The target is a short-chain dehydrogenase from a Rhodospirillaceae bacterium: MDDRVLVTGGSRNIGRGICERLQSDGIQVIQLDCLKPENPDSAEFIEVDLSDRVATSKVLSEITSNYLITRVVNNVGISVVAKVEEASLDDFDRVLRLNTEVALQCVQALVPQMKEVGFGRIVNIASRAIVGIPELSVYAASKSAVVGLMKTWAMELAGYGITSNAVAPGPIDTDMLRGAYTPEVYDQTRLGVPVGRFGNPADIANAVSFLLDERSSFVNGQVLHVCGGMSIGRAG

The starting design is a 70-residue minibinder: MSRNFTPEETAALGEEALRVLGERGLTFVLMADPDPPSHAFVFEIFDAEGRRVAILTASALHEELERLKR

The predicted pose of the binder on its target:
């Protein structure tokens, strides 16, 4: 029975790049998203509203009954922008559900199989928002919680051959970001990245593939910044 | 008002930021966080020595540029 990797938010951009890289490596992938993938040859797609706990639980039960899944990439997420006095408590619930609780729910469903086989890989997509960005109270809280979960899992599950890590992307050239550029802004932004270019989804997928590899067993509890140098050397 | 900016609004903002921040010796890197579909546009701003002096959403940067133009 072939092992499969579970990816959340796999239809677009970074999630799509992760799915494509794993498929090109001969790895079978199941991805969960509310958006249909653009490529008909993409990874096995299960349409589900991940904000719905019950719908998510049903899908997780079904896939774990039918497949062996020992690796998960928690990539789905949303952000909301509001000054602290205007932040919606409904948005707090929604963002925490999607960014944080979904990751916990997926890991809860998969850990029994990981423990039984003595192997597992948990990779979370982190964020730089945890350093404090004005107007991102809700988003930063959700991503800080993910880091706490990641480190707890790294410690708690280590004895079972399970690792838990995170990838923190820098500026990634995606369809949505391209719409936010003029040529001059594009050049300004590109030249500001130490390696002289934006990343692309494949750059993130390469780091994810490394962390998912069975040979990466000594990498545990780490945040790997995949940012072209954006995260360092800028102290004022 | 704090809000998510569209790509088109962010492009216009970036053009203005190039001018207003550039006059002050500042540069920036624009990114989206998180990856779509629901992301914030974020500007990391640097001084002439390459030190990061601010990280702002598009919304916050818009307000700052309006303030600087007064």
């Amino acid at each position: 029975m072939d092992d499969r990797v579970l990816v959340t938010g796999g239809s677009r951009n970074i999630g799509r790049g992760i799915c494509e890289r794993l498929q090109s490596d001969g790895i079978q992938v199941i991805q969960l998203d509310c958006l249909k993938p653009e490529n008909p040859d993409s990874a096995e797609f299960i349409e589900v509203d991940l904000s719905d706990r019950v719908a998510t639980s049903k899908v997780l039960s079904e896939i774990t009954s039918n497949y062996l899944i020992t690796r998960v990439v928690n990539n789905v997420g949303i952000s909301v922008v509001a000054k602290v006095e205007e932040a919606s408590l409904d948005d707090f619930d929604r963002v925490l559900r999607l960014n944080t609780e979904v990751a916990l729910q997926c890991v809860q469903a998969l850990v029994p199989q990981m423990k039984e086989v003595g192997f597992g890989r948990i990779v979370n997509i982190a964020s730089r928002a945890i350093v404090g960005i004005p107007e991102l109270s809700v988003y930063a809280a959700s991503k800080s919680a993910v880091v706490g979960l990641m480190k707890t899992w790294a410690m708690e599950l280590a004895g079972y051959g399970i690792t838990s890590n995170a990838v923190a992307p820098g500026p990634i050239d995606t369809d949505m970001l391209r719409g936010a550029y003029t040529p001059e802004v594009y050049d300004q932004t590109r030249l500001g990245v130490p390696v002289g270019r934006f990343g692309n989804p494949a750059d993130i997928a390469n780091a994810v593939s490394f962390l998912l590899d069975e040979r990466s067993s000594f990498v545990n509890g780490q945040v790997l910044h995949v940012c072209g140098g954006m995260s360092i050397g800028r102290a004022g | 008002m704090s809000r998510n900016f569209t790509p088109e609004e962010t492009a216009a903002l970036g053009e203005e930021a190039l001018r207003v921040l550039g006059e002050r010796g500042l540069t920036f890197v624009l990114m989206a966080d998180p990856d779509p579909p629901s992301h914030a546009f974020v500007f990391e701003i640097f001084d002439a020595e390459g030190r990061r002096v601010a990280i702002l959403t598009a919304s916050a940067l818009h307000e700052e540029l309006e303030r600087l133009k007064r």

The binder's first helix lies against the target's helical stretch from Met176 to Gln188. Its first strand runs past the target's Pro171 toward Ser127 and Tyr139, and the following loop reaches Asn13, Ile14 and Ile78. Other parts of the binder meet the target's Arg128 and Met230 on one side and Val81, Lys83 and Glu135 on another.

Every structure and outcome here comes from computation, and no affinity has been measured. Each design adds mutations to the current lead, initially the starting sequence.

The S2W, R52W variant should bind the target about as well as the current lead. The binder's Ser2 gives up hydrogen bonds to the target's Glu135 and Lys83 backbone, and its Arg52 gives up one to the Met230 backbone. Both tryptophans merely graze the surface. Removing Arg52 also takes a positive charge away from the target's Arg128, which may offset the losses. Neither mutation is kept.

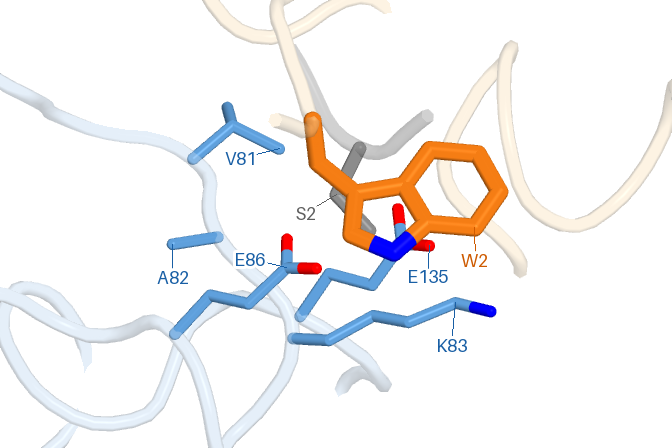
S2W beside the target's Ala82, Lys83 and Glu135, with the old side chain in gray, the new one in orange and target residues in blue. In every panel, a dashed line is a polar contact in that particular model; only those that persist from model to model count as bonds in the text.

Introduced into the current lead, G14Y, L18W, V29T and P34M produce a large predicted loss in binding. No reliable complex emerges, so there are no new contacts to inspect. The binder's Val29 had rested against the target's Pro171, Val193 and Met230, a greasy patch that may suit threonine poorly. The other mutations add bulk at the interface, including at binder position 34 beside the target's Tyr139. Any of them could be responsible.

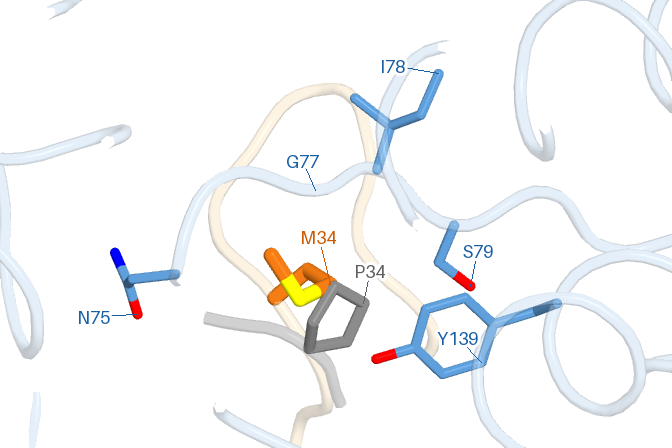
P34M near the target's Ile78, Ser79 and Tyr139.

Carrying S2D and S59V, the binder is expected to attach less firmly. Its Asp2 forms a salt bridge with the target's Lys83, but loses serine's hydrogen bonds and brings a negative charge close to Glu86 and Glu135. That repulsion may outweigh the bridge. Binder position 59, in the second helix, makes only glancing contact as either serine or valine.

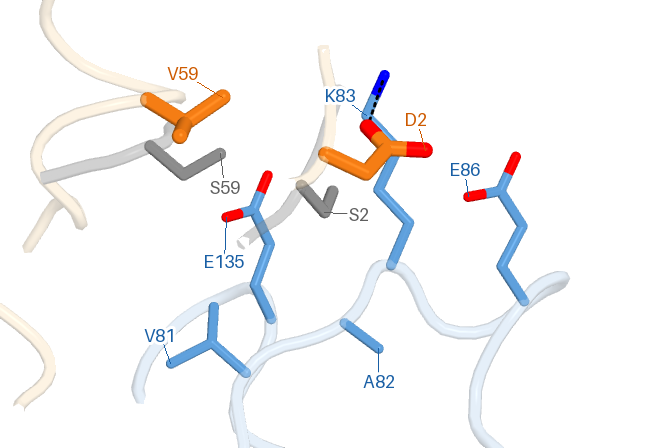
S2D and S59V with the target's Val81, Lys83, Glu86 and Glu135.

Once E15Q, D33S, G50V and A60S are introduced, the design becomes a weaker binder in the model. Its Gln15 keeps the hydrogen bond to the target's Thr182 without glutamate's charge beside Glu184. Its Ser60 still bonds to Glu135, and its Val50 remains peripheral. The clearest change is at binder position 33, where aspartate had hydrogen-bonded to the target's Ser127 and Tyr139. The shorter serine bonds to Ser79 instead, and the neighboring binder Pro34 loses its packing.

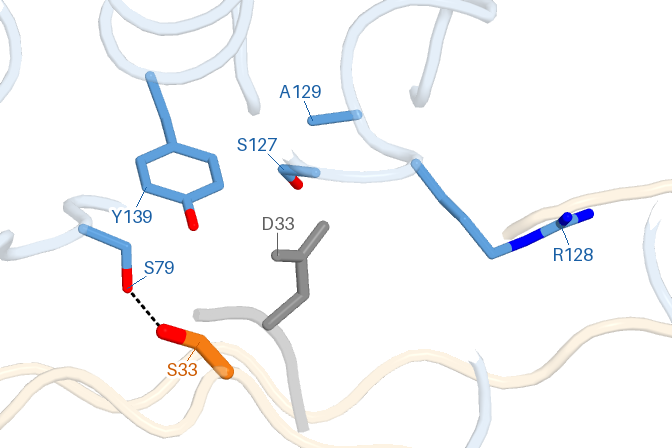
D33S among the target's Ser79, Ser127 and Tyr139.

In the computational screen, D33S with S59R is predicted to weaken binding. The binder's Arg59 gains a salt bridge with the target's Glu135, although its Ser2 loses a hydrogen bond to that residue. Ser33 in the binder again switches to the target's Ser79, this time keeping some contact with Tyr139. Both designs containing D33S fall behind, hinting that serine fills this spot poorly, but neither tests it alone.

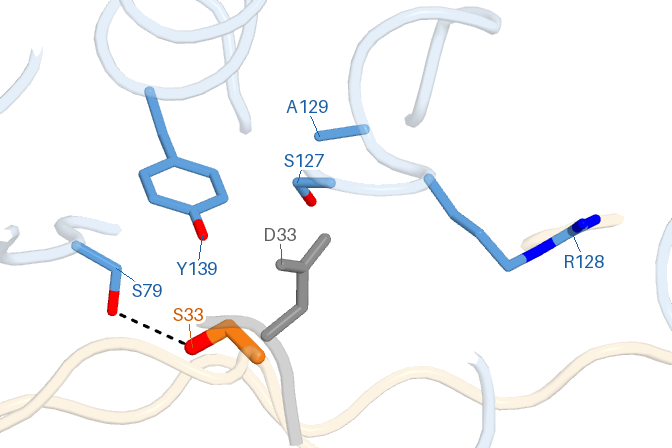
D33S with the target's Ser79, Ala129 and Tyr139.

The F41D, E44R, R51I, R52Q variant, set against the current lead, is a weaker predicted binder. On the binder's second strand, Phe41 had covered the target's Leu177 and Ala180, a nonpolar contact that aspartate does not replace. E44R turns a salt bridge with the target's Arg128 into a meeting of positive charges. The binder's Ile51 and Gln52 also lose steady contact, leaving several plausible causes.

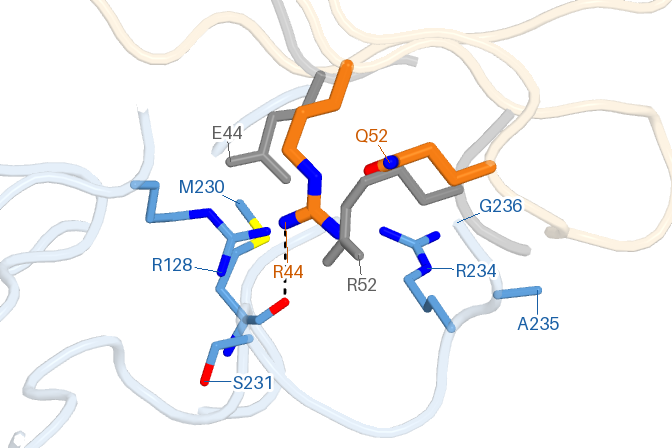
R52Q and E44R near the target's Arg128, Met230 and Arg234.

The A32V, P36S variant should bind more tightly than the current lead. The binder's Pro36 had leaned on the target's Met176, whereas Ser36 hydrogen-bonds to the Gly77 backbone. Nearby, the binder's Ser38 gains a hydrogen bond to the target's Ser79 backbone. Val32 in the binder only brushes the target's Thr174, Met176 and Leu177. A better-anchored loop is a reasonable explanation, though the mutations are not separated. Both enter the lead.

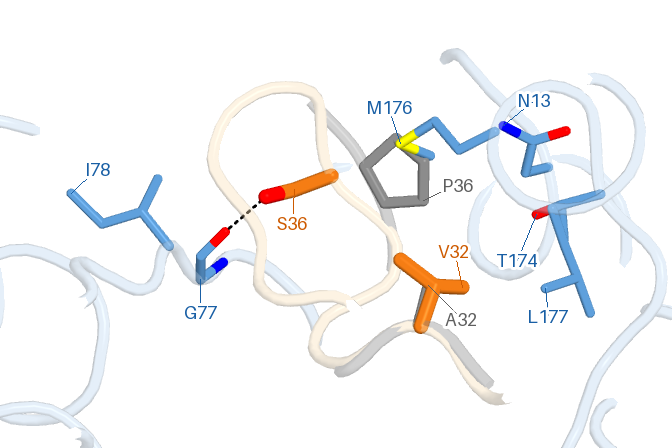
P36S and A32V beside the target's Gly77, Thr174, Met176 and Leu177.

Added to this lead, L18R, D33E, A40P and I55V produce a steep drop in predicted binding. The binder's Glu33 loses aspartate's hydrogen bonds to the target's Ser127 and Tyr139, perhaps because the longer side chain misplaces the acid group. Its Arg18 loses leucine's contact with the target's Val185. Its Pro40 settles against the target's Val81 and Leu136, but the binder's Asn4 lets go of Val81. Binder Val55 preserves the contact with target Ile133.

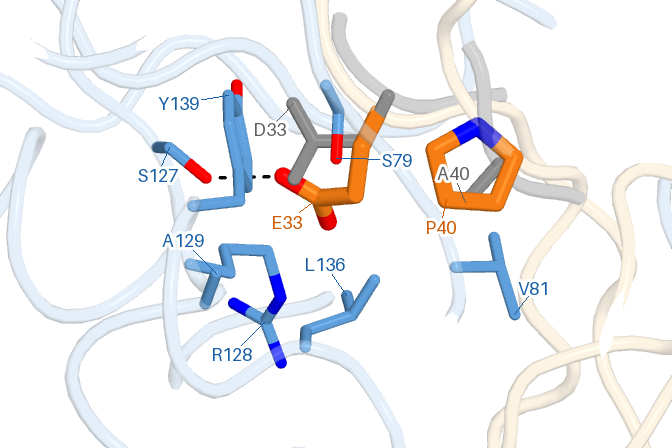
D33E and A40P with the target's Val81, Ser127, Leu136 and Tyr139.

With L18K, F28Y, V29I and P34A, the binder is expected to attach far less firmly, and the model cannot place it with confidence. The binder's Phe28 had packed against the target's Val185 and Gln188, and its Val29 against Pro171, Thr189, Gly192 and Met230. An extra hydroxyl or carbon could crowd this strand, but the helix and loop mutations are suspects too.

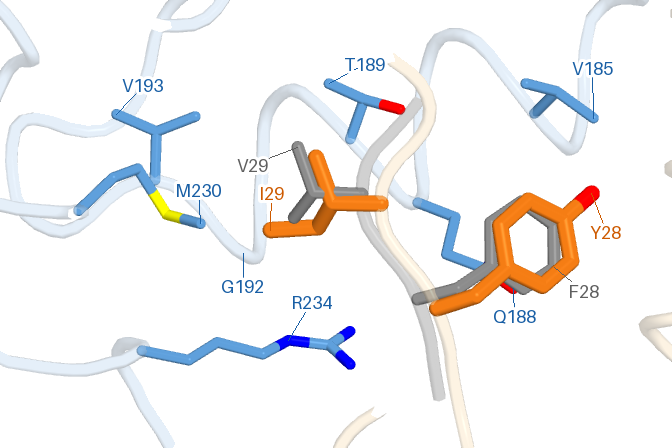
V29I and F28Y near the target's Val185, Gln188, Gly192 and Met230.

Once A11W, E15N, L30I and T57F are in place, predicted binding becomes much weaker, again without a trustworthy complex. The binder's Ala11 and Leu30 had both touched the target's Ala180, where a bulky tryptophan or a differently branched isoleucine may not fit. Phenylalanine cannot reproduce the hydrogen bond from binder Thr57 to target Glu135, and asparagine shortens the binder side chain that reached target Thr182.

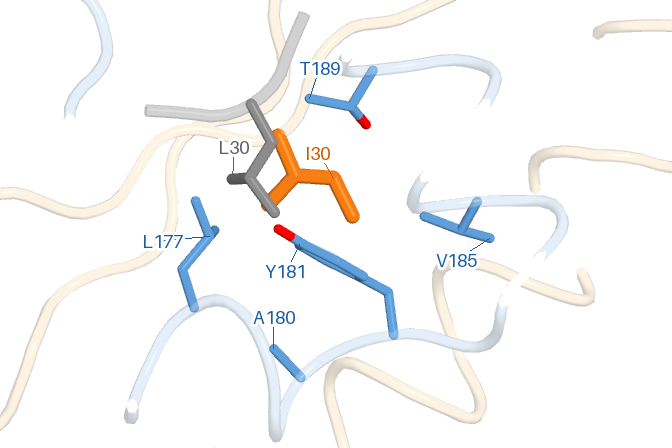
L30I beside the target's Leu177, Ala180 and Thr189.

M1S and H39P are predicted to strengthen binding. At the binder's tip, Ser1 has less contact with the target's Glu86 than methionine did, while its Pro39 packs against Met176 just as histidine did. These contacts do not explain the gain. Proline may stiffen the loop in a useful shape, and elsewhere the binder's Asn4 and Arg52 gain hydrogen bonds to the target backbone at Ser79 and Met230, respectively. Both mutations are carried forward.

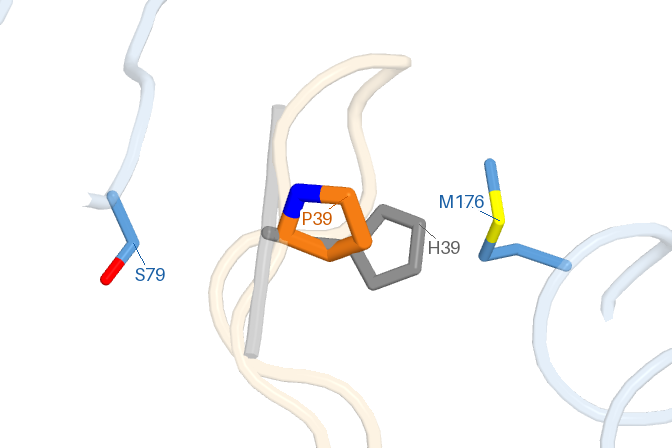
H39P with the target's Ser79 and Met176.

Compared with the current lead, the E8N, L30R, D33N, P34K variant is a far weaker predicted binder, with no dependable binding arrangement. The binder's Leu30 had nestled against the target's Leu177, Ala180 and Tyr181, an unpromising place for arginine's charge. D33N and P34K also alter neighboring binder residues that both met the target's Tyr139. The binder's Glu8 had hardly touched the target.

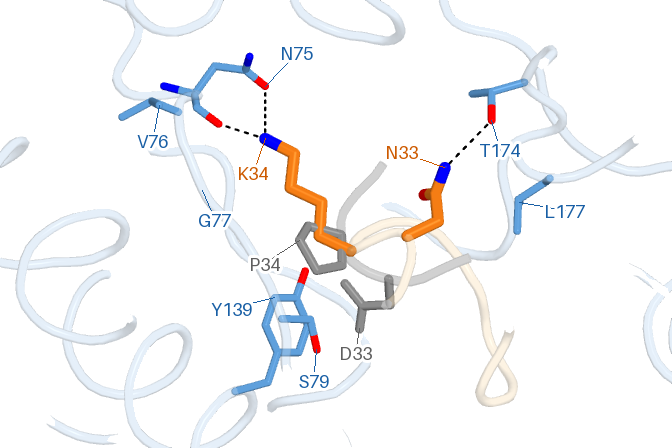
P34K and D33N near the target's Gly77, Ser79 and Tyr139.

The P34G, V42L variant should bind about as tightly as the current lead. The binder's Gly34 sheds proline's packing against the target's Gly77, Ile78 and Ser79 and only skims Tyr139. However, the binder's Asp35 trades its bond to the target's Thr174 for bonds to Asn75 and the Gly15 backbone, and its Leu42 now packs against Ile133. Proline is evidently not essential here, perhaps because glycine lets the loop resettle. The lead stays unchanged.

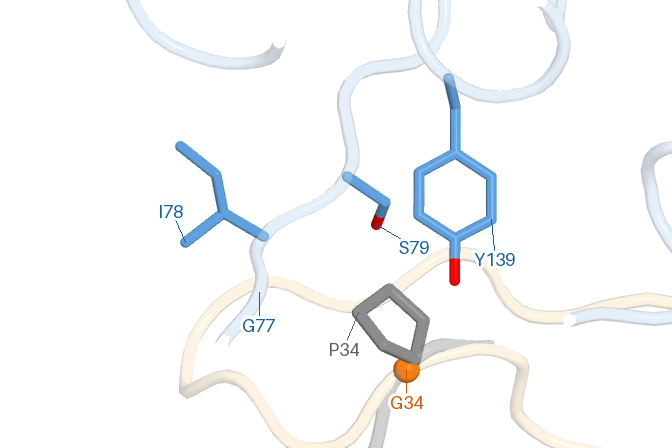
P34G beside the target's Gly77, Ile78, Ser79 and Tyr139.

Introduced into the current lead, R3K and L18K produce a loss in predicted binding. The binder's Lys3 is as peripheral as the arginine it replaces. Its Lys18 retains leucine's contacts with the target's Val185 and Gln188 and adds Glu184, though without a salt bridge. The local contacts offer little explanation, but the binder's Ser2 and Asn4 lose hydrogen bonds to the target's Glu135 and Ser79.

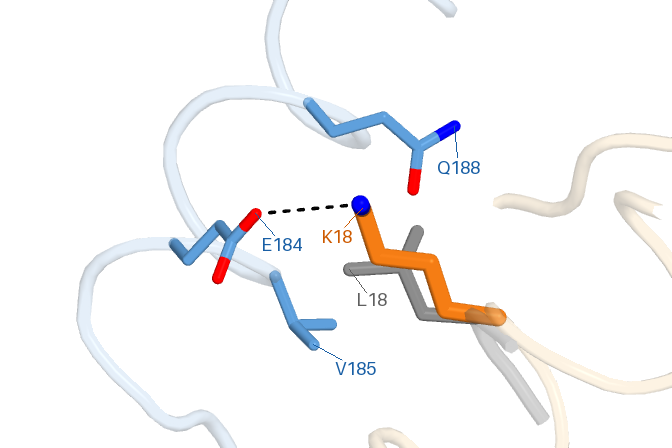
L18K with the target's Glu184, Val185 and Gln188.

Carrying T10Y, F28L, P34Y and F46E, the binder is predicted to hold on much less firmly, and no convincing complex forms. Tyrosines replace compact binder residues beside the target's Ala180 and Tyr139, and may be too large. The binder also loses the aromatic rings that lay against the target's Val185 and Met230. The effects cannot be untangled.

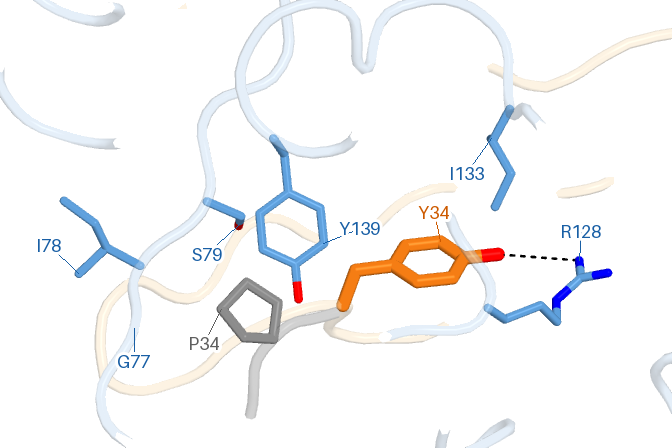
P34Y near the target's Ile78, Ser79 and Tyr139.

Once V32A, D33L, P34G and H62A are introduced, the design becomes a tighter binder in the model. Its Leu33 gives up aspartate's side-chain hydrogen bonds, but packs against the target's Ala129 and Tyr139 and bonds to Ser79 through its own backbone. The backbone of binder Gly34 now bonds to Tyr139, and binder Asp35 again reaches the target's Gly15 and Asn75. The binder's restored Ala32 touches the target's Leu177, while its Ala62 makes no steady contact.

Leucine may fill this spot without the cost of burying a charge, with glycine letting the backbone supply the polar contacts. Since P34G brought no gain alongside V42L, Leu33 is a likely contributor, but it is not isolated. All four mutations join the lead.

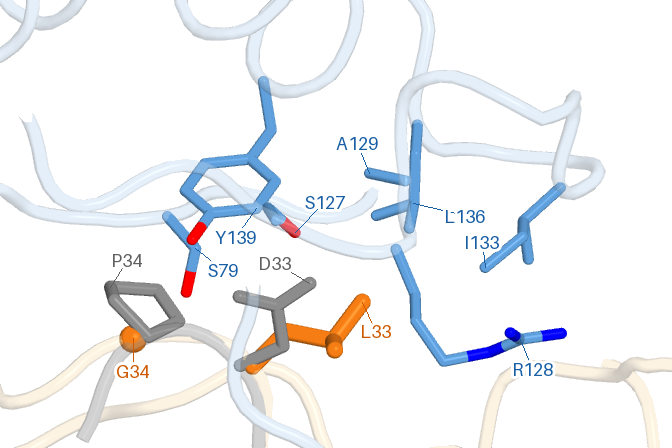
D33L and P34G among the target's Ser79, Ser127, Ala129 and Tyr139.

L18R with E49D is predicted to leave binding about unchanged. The binder's Arg18 keeps contact with the target's Glu184 but leaves Val185 and Gln188, and binder position 49 has no steady contact before or after. Leucine's packing seems dispensable in this background, suggesting that L18R alone may not account for the steep drop seen earlier. The lead is retained.

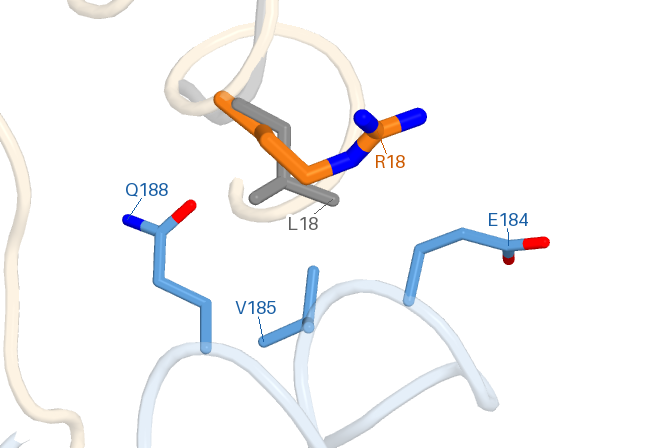
L18R beside the target's Glu184, Val185 and Gln188.

The R19E, R52S variant, set against the current lead, is a roughly equivalent predicted binder. Binder position 19 makes no steady contact either way. The binder's Ser52 loses arginine's hydrogen bond to the target's Met230 backbone, but also removes a positive charge near Arg128 and Arg234. As with tryptophan here, those effects may cancel. Neither mutation is adopted.

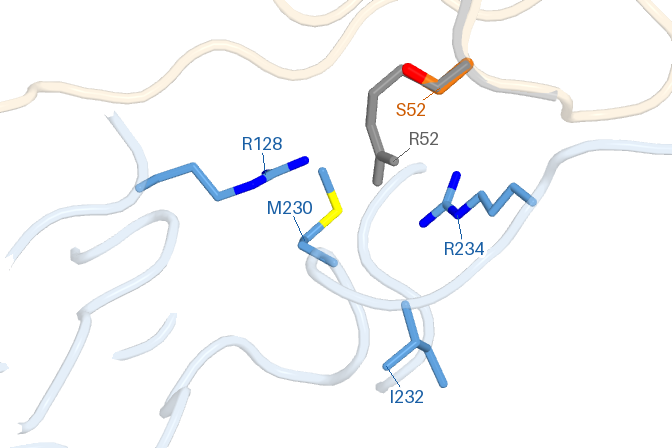
R52S near the target's Arg128, Met230 and Arg234.

The best design overall carries M1S, D33L, P34G, P36S, H39P and H62A, with position 32 back at alanine. It has a confidently modelled interface and is predicted to bind far better than the start: SSRNFTPEETAALGEEALRVLGERGLTFVLMALGDSPSPAFVFEIFDAEGRRVAILTASALAEELERLKR

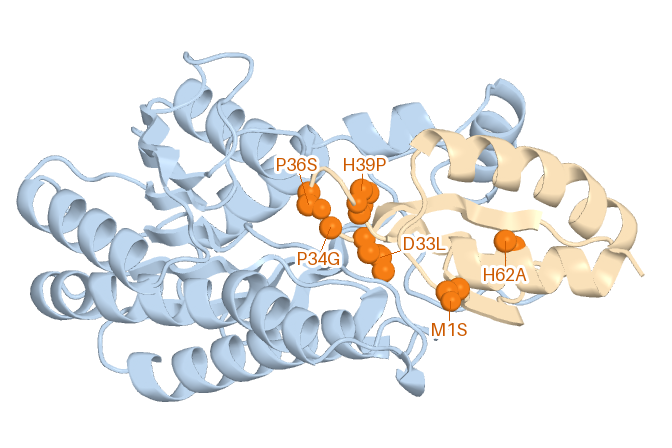
The final complex, with the target in pale blue, the binder in pale orange and side chains that differ from the start as orange spheres.

For this target, the predictions favor a nonpolar first strand followed by a closely fitted loop. The binder's Phe28, Val29, Leu30 and Met31, together with Phe41, cover the target's Pro171, Leu177, Ala180, Val185 and Met230. The best design pairs Leu33 with Gly34 at the target's Tyr139, hydrogen-bonds to Ile14, Gly15 and Asn75 through Asp35, and continues with Ser36 and Pro39.

Around this core, the predictions favor keeping small side chains at binder positions 10 and 11, facing the target's Ala180. They also support retaining the binder's Glu44 opposite the target's Arg128, and its Ser2 and Thr57 as hydrogen-bond partners for Glu135. Binder position 52 appears tolerant, as does position 18 in at least one background.

The changes to be wary of are charges in the nonpolar patch, like charges facing each other, serine, glutamate or asparagine at binder position 33, and anything other than proline or glycine at 34. Each appears only in combination with other mutations, so these are patterns in the predictions rather than established effects of single residues.